Scientist: A tyrosine stands out among the valines and alanines at this site on our target, a LysR family transcriptional regulator from Streptomyces.

The target sequence is: MTLTFTTLGPEGSCHENAVRNYLAFQGIGDDAKIDLTIDLHEGLERVRRSESDYLVQCSAHPEVHLLTERYFEEVHVVDTFIHPTKELVLLSRADVERPRSIGLVPATAGYVDVSQWEEVVPVASKPVVGAGLLAGAYESGLTHLEYLEKSDGALRLDRYIGAVTTTWVVYGRRPRFSGDVIGTKCRAYLLGEDV

The starting minibinder, 80 residues long, is: SKRKLTPLEKFQLLQEALKYVSSIYISAFIDFIIDFFPDGSDSIDDLLDKLKDFFDSLGDGGENFAEAKKAVIDLYNKFQ

The two are predicted to dock like this:
Amino acid sequence: MTLTFTTLGPEGSCHENAVRNYLAFQGIGDDAKIDLTIDLHEGLERVRRSESDYLVQCSAHPEVHLLTERYFEEVHVVDTFIHPTKELVLLSRADVERPRSIGLVPATAGYVDVSQWEEVVPVASKPVVGAGLLAGAYESGLTHLEYLEKSDGALRLDRYIGAVTTTWVVYGRRPRFSGDVIGTKCRAYLLGEDV
Amino acid sequence: SKRKLTPLEKFQLLQEALKYVSSIYISAFIDFIIDFFPDGSDSIDDLLDKLKDFFDSLGDGGENFAEAKKAVIDLYNKFQ
Repeated sequence: MTLTFTTLGPEGSCHENAVRNYLAFQGIGDDAKIDLTIDLHEGLERVRRSESDYLVQCSAHPEVHLLTERYFEEVHVVDTFIHPTKELVLLSRADVERPRSIGLVPATAGYVDVSQWEEVVPVASKPVVGAGLLAGAYESGLTHLEYLEKSDGALRLDRYIGAVTTTWVVYGRRPRFSGDVIGTKCRAYLLGEDV
Repeated sequence: SKRKLTPLEKFQLLQEALKYVSSIYISAFIDFIIDFFPDGSDSIDDLLDKLKDFFDSLGDGGENFAEAKKAVIDLYNKFQ
């Protein structure tokens, strides 16, 4: 039977990337499929209703607290893991010396001084930012590094912003906590003895 | 039949249509944007024809095209 792991889309999202690597790490990539949603609350409902088996979300997502608590007696935290987000970069059209417009997801606006552009174009997701930049809808974009390579020279890298090392929460219907801490033992690291 | 859309106008109309693309087809729609629209400015009629072709190519037979079309036309009319 194929397990369903629900996470935030669209295809190419940081969430999908993290889940794909998590499934490979667990050795269950052939036993699972990734289900993408634009609404993590709907994803949580799908797990509660047994329409999906697990929900995975980034701990940096602003609603993580709400998802953890909403159905806590029915849907539980069953795992957590460390994985970076996808690399965020500022790309620009290579044929434009002084870009005058920028496409971005509004939540990422804090990574740049937006007053450096005459126009800010709100965009639904980072992959769509990349597409709009390649289409020439705006002259700069805050998106994933992969769009630089997809551009075949049409774009240049103006700033490397980076990836955030963060945690990811896995939710499921069957409780896993049974009174003992579930986690990775890393005493030598914590005491500074592994340097 | 109508004026040429700017790249930004075209992108804004396509972003509106994206709301009607099922999650399993979003990557295909992103490729559609990348592969077709950088090459030119089109009229609203040309954009709607290309959008129909995209929706017709989907496994669900383009079931959401009518809603996408209405939303795109409504947004286009707001461009003045």

How do they meet?

Colleague: The binder's first helix lays Phe11 against that tyrosine, target Tyr138, while its second helix reaches from target Pro10 to Ala131. All structures and binding effects here are computed predictions, not experimental findings.

Scientist: With tyrosine in place of binder Ile30, which rests on target Pro127 and Val128, how well does it bind?

Colleague: Probably far less well. No reliable pose emerges, and the ring may be too bulky for that spot.

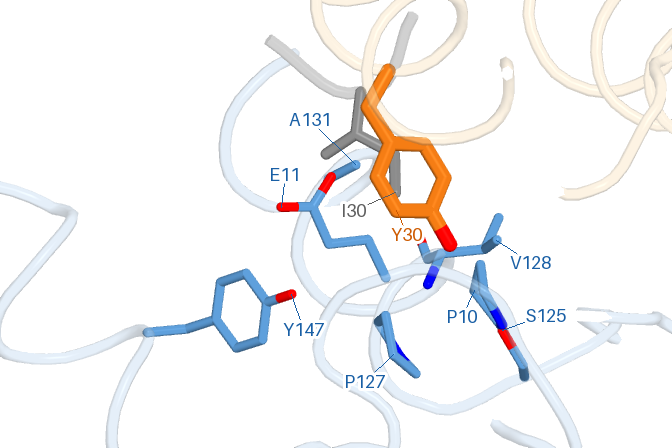
Tyrosine (orange) in place of binder Ile30 (gray), with target residues including Pro127 and Val128 (blue). In every panel, a dashed line is a polar contact in that particular model; the discussion ignores those that don't recur across predictions.

Scientist: Binder Ser27 touches target Glu11. Does asparagine in its place hold the target more firmly?

Colleague: No, about as firmly, by prediction. Asparagine hydrogen-bonds to Glu11 without evident benefit, so the start remains our working design.

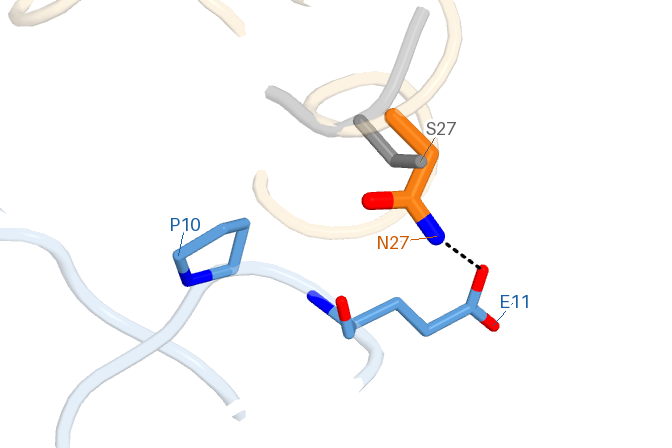
Asparagine in place of binder Ser27, with target Pro10 and Glu11.

Scientist: Would alanine in place of binder Leu8, which lies against target Val121, disrupt binding?

Colleague: Yes, predicted binding weakens, and the pose is uncertain. A methyl group is probably too short to cover that valine.

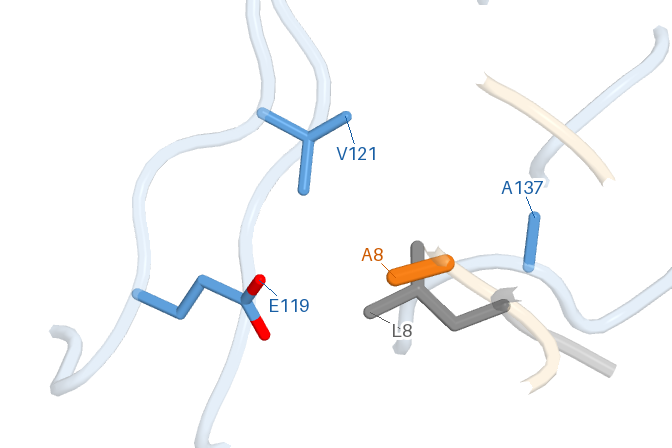
Alanine in place of binder Leu8, with target Val121.

Scientist: Binder Leu18 only grazes target Val128. Does alanine in its place make a weaker binder?

Colleague: Yes, it is predicted to be far weaker, with no dependable pose. So slight a contact hardly explains that; perhaps leucine also supports the binder's fold.

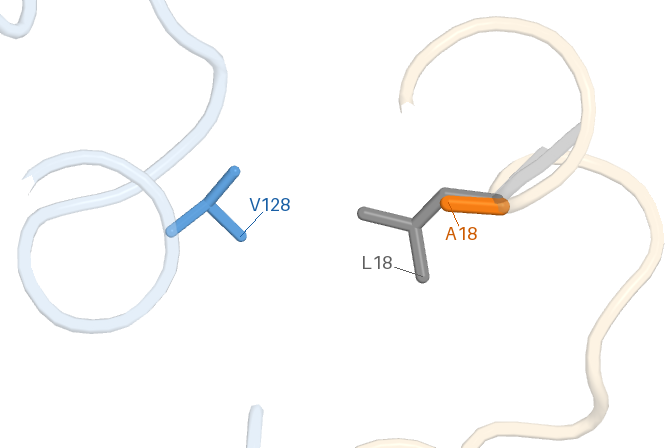
Alanine in place of binder Leu18, overlaid on the earlier pose with target Val128.

Scientist: Binder Ile26 meets target Pro10, Ile30 meets target Pro127 and Val128, and Ile33 meets target Ala131. How is binding with asparagine in place of Ile26 and Ile33, and glutamine in place of Ile30?

Colleague: Probably much poorer, and the mutant cannot be placed reliably. Polar amides likely suit this nonpolar surface badly, though no single replacement can be blamed.

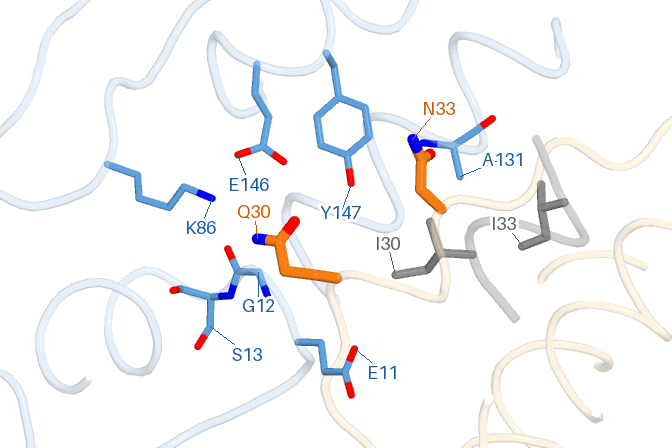
Glutamine in place of binder Ile30 and asparagine in place of Ile33, overlaid on the earlier pose with target Glu11, Ala131 and Tyr147.

Scientist: Binder Pro7 brushes target Ala135, Gly136 and Ala137. I'm curious whether leucine in its place gives a firmer hold.

Colleague: No, the modelled hold is similar. Leucine settles against target Gly136, and binder Ser23 against target Leu36, but these contacts apparently add little.

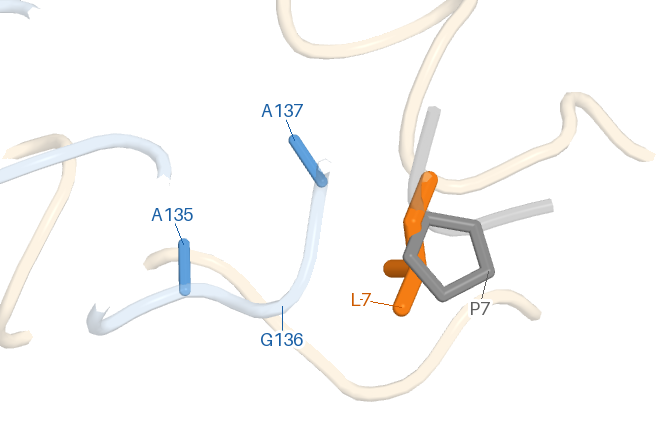
Leucine in place of binder Pro7, with target Ala135, Gly136 and Ala137.

Scientist: Binder Phe11 nestles among target Val123, Val128, Gly132, Ala137 and Tyr138. Would tyrosine in its place disrupt binding?

Colleague: Yes, severely in the prediction, leaving no trustworthy pose. This pocket probably lacks room or a hydrogen-bond partner for the added hydroxyl.

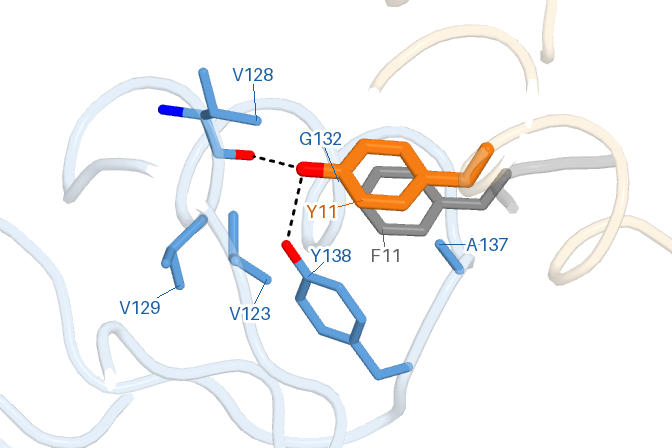
Tyrosine in place of binder Phe11, with target Val123, Gly132 and Tyr138.

Scientist: Does lysine in place of binder Ile33, which covers target Ala131, weaken binding?

Colleague: Yes, a large loss is expected, with no clear pose. Shielding a charge from water against alanine would probably be costly.

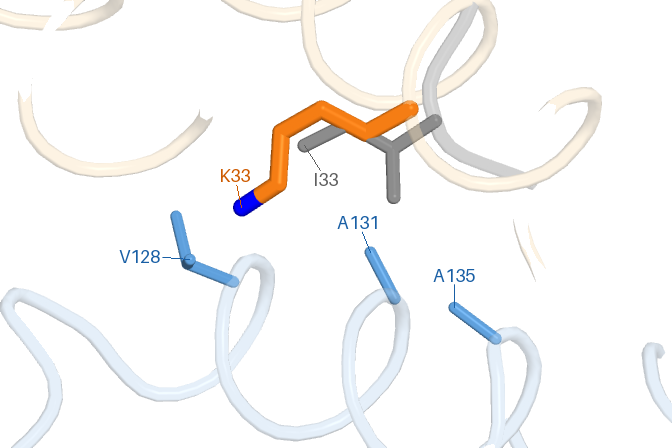
Lysine in place of binder Ile33, overlaid on the earlier pose with target Ala131.

Scientist: Binder Gln15 hydrogen-bonds to the target backbone at Pro122 and Ala124 and touches Val123 between them. How is binding with phenylalanine in its place?

Colleague: Probably far worse, with the pose unresolved. Phenylalanine cannot make those hydrogen bonds, which likely help align the helix.

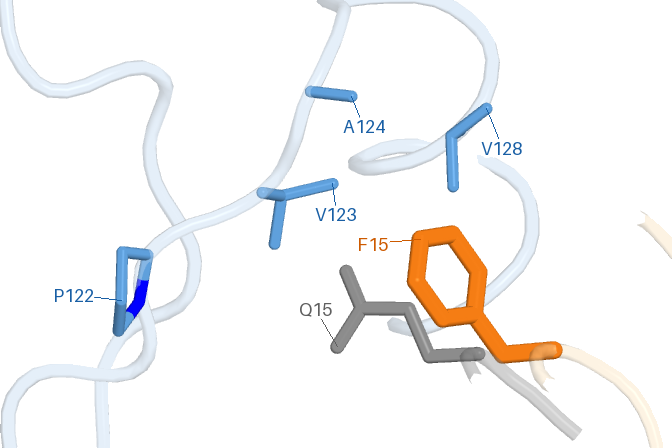
Phenylalanine in place of binder Gln15, with target Pro122, Val123 and Ala124.

Scientist: Binder Pro38, in a loop, has no lasting target contact. Is the hold firmer with alanine in its place?

Colleague: No, it is predicted to be about the same. Alanine finds no steady partner either, and binder Ile33 loses contact with target Ala131 at no apparent cost.

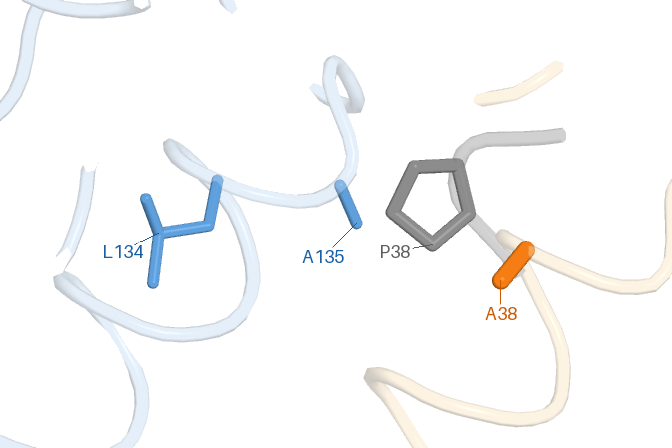
Alanine in place of binder Pro38, with target Leu134 and Ala135.

Scientist: Binder Phe11 fills the pocket, while Ile33 and Ile34 share target Ala131. Would tryptophan in place of both Phe11 and Ile33, with methionine in place of Ile34, disrupt binding?

Colleague: Yes, computed binding falls sharply, without a credible pose. Crowding is plausible, but the three effects cannot be separated.

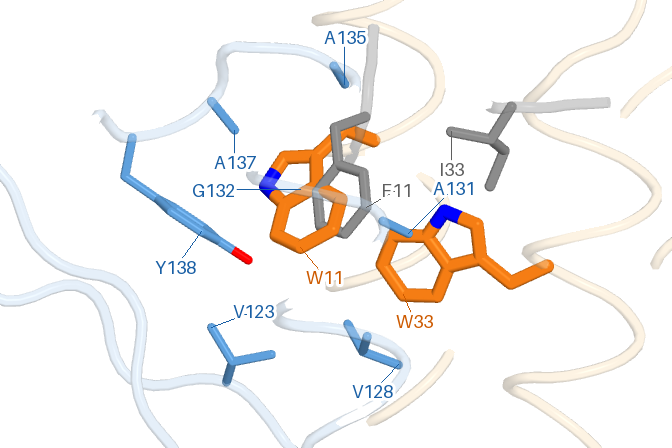
Tryptophan in place of binder Phe11 and Ile33, with target Val128, Ala131 and Tyr138.

Scientist: Binder Pro7 skims target Ala135 through Ala137, Ile24 skims target Glu11, and Lys50 has no steady target contact. Does lysine in place of Pro7, with asparagine in place of Ile24 and serine in place of Lys50, make a weaker binder?

Colleague: No, a stronger one by prediction, and all three enter the working design. Lys7 rests on target Gly136, Asn24 grazes target Leu36, and Ser50 has no steady target contact. These contacts don't explain the gain, since leucine also reaches Gly136 without helping.

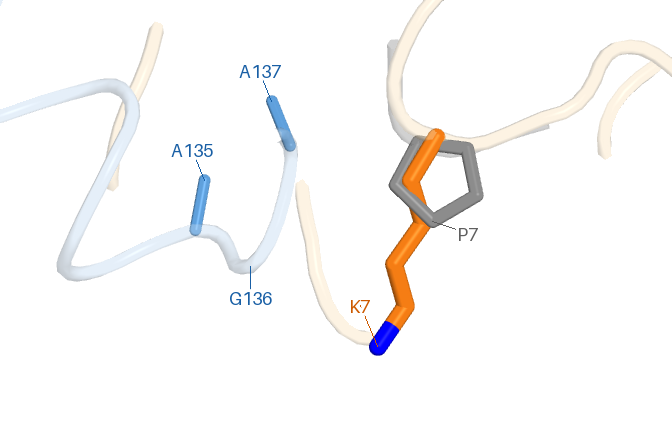
Lysine in place of binder Pro7, with target Ala135, Gly136 and Ala137.

Scientist: How does this working design bind with glutamate in place of Ile30, its contact with target Pro127 and Val128?

Colleague: Probably less well. Glutamate touches target Pro127 and Ala131 and hydrogen-bonds to target Tyr147. Binder Phe37 gains target Ala137, while binder Lys7 leaves target Gly136. The cost of partly burying a charge may outweigh the new bond.

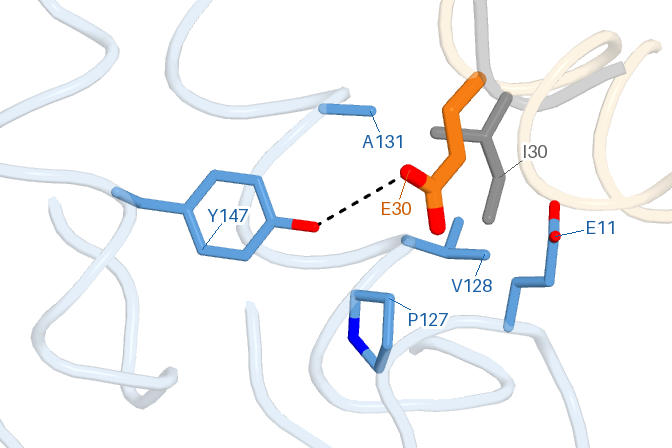
Glutamate in place of binder Ile30, with target Pro127, Ala131 and Tyr147.

Scientist: I wonder whether tyrosine in place of binder Phe11, in the pocket beside target Tyr138, binds more firmly in this background.

Colleague: No, far less firmly, the prediction says, again with no settled pose. The hydroxyl seems unwelcome in either background.

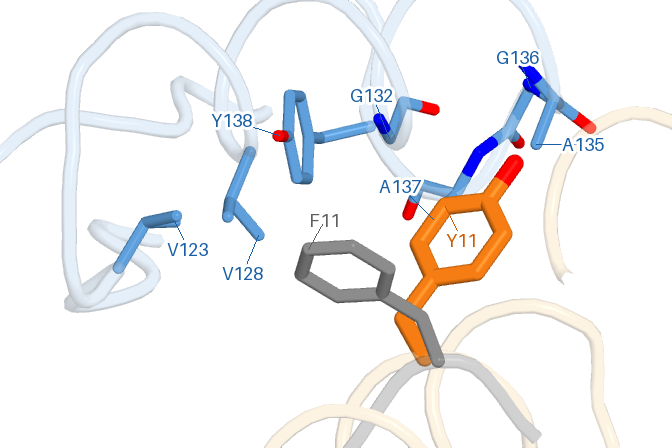
Tyrosine in place of binder Phe11, overlaid on the earlier pose with target Val123, Gly132 and Tyr138.

Scientist: Binder Ser23 hydrogen-bonds to the backbone of target Leu36 and touches target Thr37. Would asparagine in its place disrupt binding?

Colleague: No, modelled binding looks undisturbed, though serine stays. Asparagine only brushes target Glu11, Leu36, Thr37 and Ile38, suggesting that hydrogen bond is dispensable.

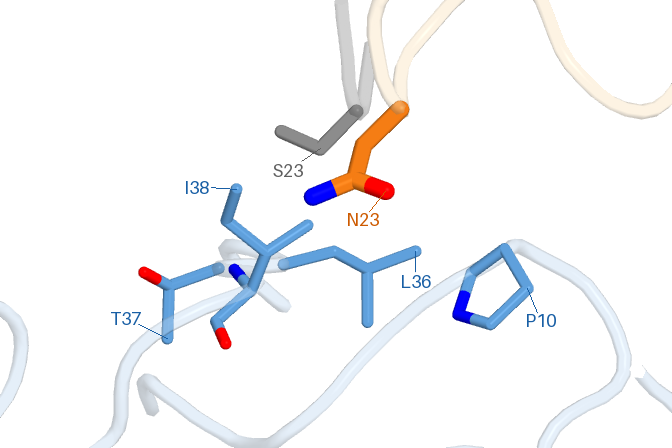
Asparagine in place of binder Ser23, with target Leu36, Thr37 and Ile38.

Scientist: Does isoleucine in place of binder Phe37, which leans on target Ala135, weaken binding?

Colleague: No, predicted binding strengthens, and isoleucine joins the working design. It keeps that contact, and binder Pro38 now reaches Ala135 too. The smaller side chain may let the end of the second helix sit closer.

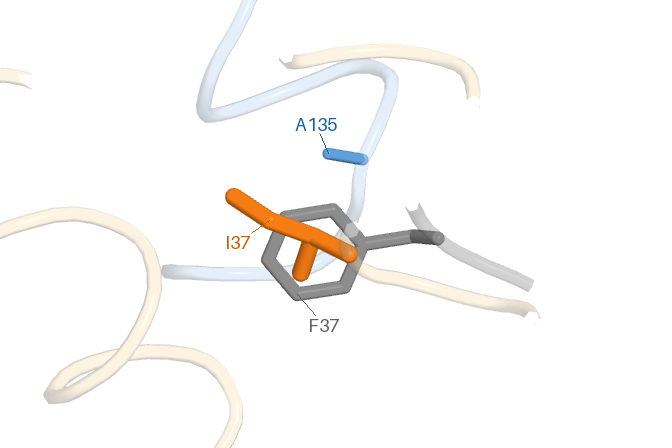
Isoleucine in place of binder Phe37, with target Ala135.

Scientist: Binder Ser27 now hydrogen-bonds to target Glu11 through backbone and side chain, Ile34 touches target Ala131 and Leu134, and Ile37 touches target Ala135. How is binding with glycine in place of Ser27, leucine in place of Ile34 and phenylalanine in place of Ile37?

Colleague: Probably worse. Leu34 and Phe37 keep those partners, but Gly27 loses Glu11 and binder Pro38 loses Ala135. Undoing the previous replacement likely contributes, and glycine may loosen the helix, but their shares are unknown.

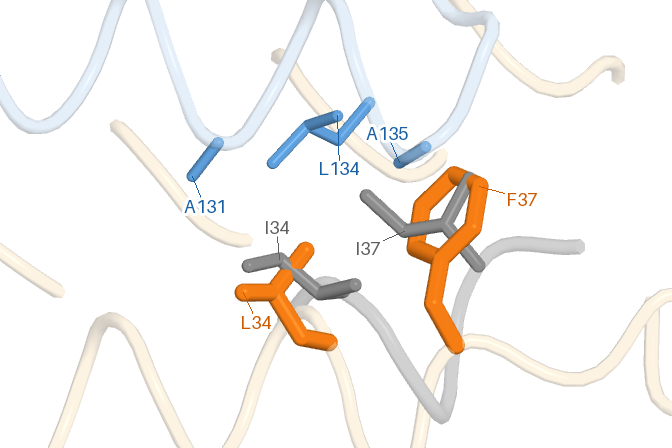
Leucine in place of binder Ile34 and phenylalanine in place of Ile37, with target Ala131, Leu134 and Ala135.

Scientist: Binder Ser27, Ile30 and Ile37 meet target Glu11, Pro127 and Ala135, respectively. Is the hold firmer with histidine in place of Ser27, aspartate in place of Ile30 and tryptophan in place of Ile37?

Colleague: No, it is expected to be far weaker, with no convincing pose. Charge on a nonpolar patch and added bulk on either side could both contribute.

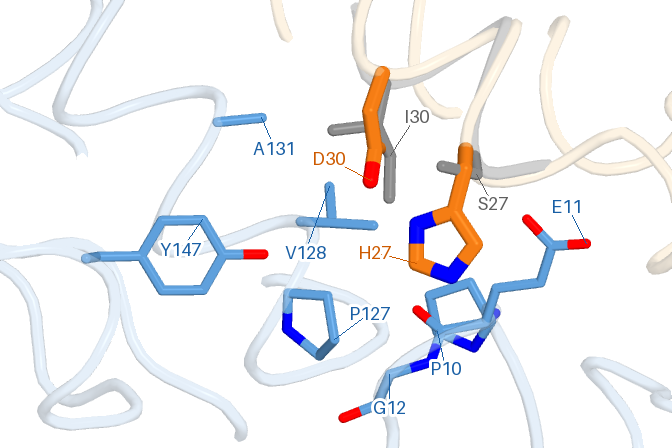
Aspartate in place of binder Ile30 and histidine in place of Ser27, overlaid on the earlier pose with target Glu11 and Pro127.

Scientist: Which design comes out best?

Colleague: The one carrying Lys7, Asn24, Ile37 and Ser50. It is predicted to bind far better than the start, with a confidently modelled interface.

Its sequence is: SKRKLTKLEKFQLLQEALKYVSSNYISAFIDFIIDFIPDGSDSIDDLLDSLKDFFDSLGDGGENFAEAKKAVIDLYNKFQ

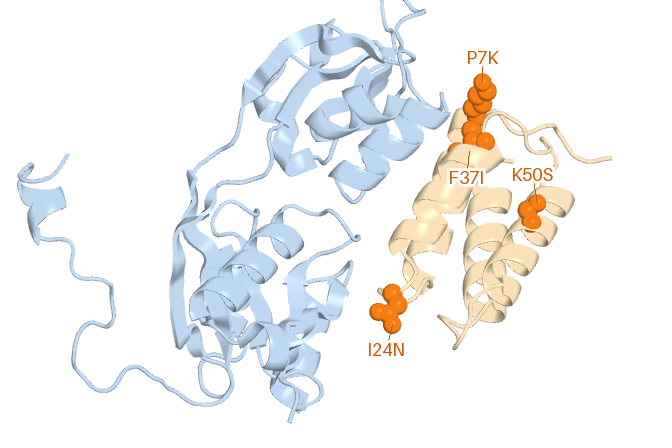
The final complex, with the target pale blue, the binder pale orange and side chains that differ from the start as orange spheres.

Scientist: What does this target want from a binder?

Colleague: The predictions favor closely fitted nonpolar side chains with a few polar anchors. On the binder's first helix, that means Phe11 in the pocket beside target Tyr138, leucines at 8 and 18 against target valines, and Gln15 bonding to the target backbone. On the second, they favor isoleucines at 30, 33 and 37 along the target helix from Pro127 to Ala135. Binder Ile26 and Ile34 extend that face, though neither is changed alone, and serine or asparagine at 27 suits target Glu11.

Binder positions 7, 23 and 38 look more tolerant. The predictions argue against adding a hydroxyl to Phe11, trimming either leucine to alanine, trading Gln15 for a nonpolar ring, putting tyrosine at 30, or placing charge at 30 or 33.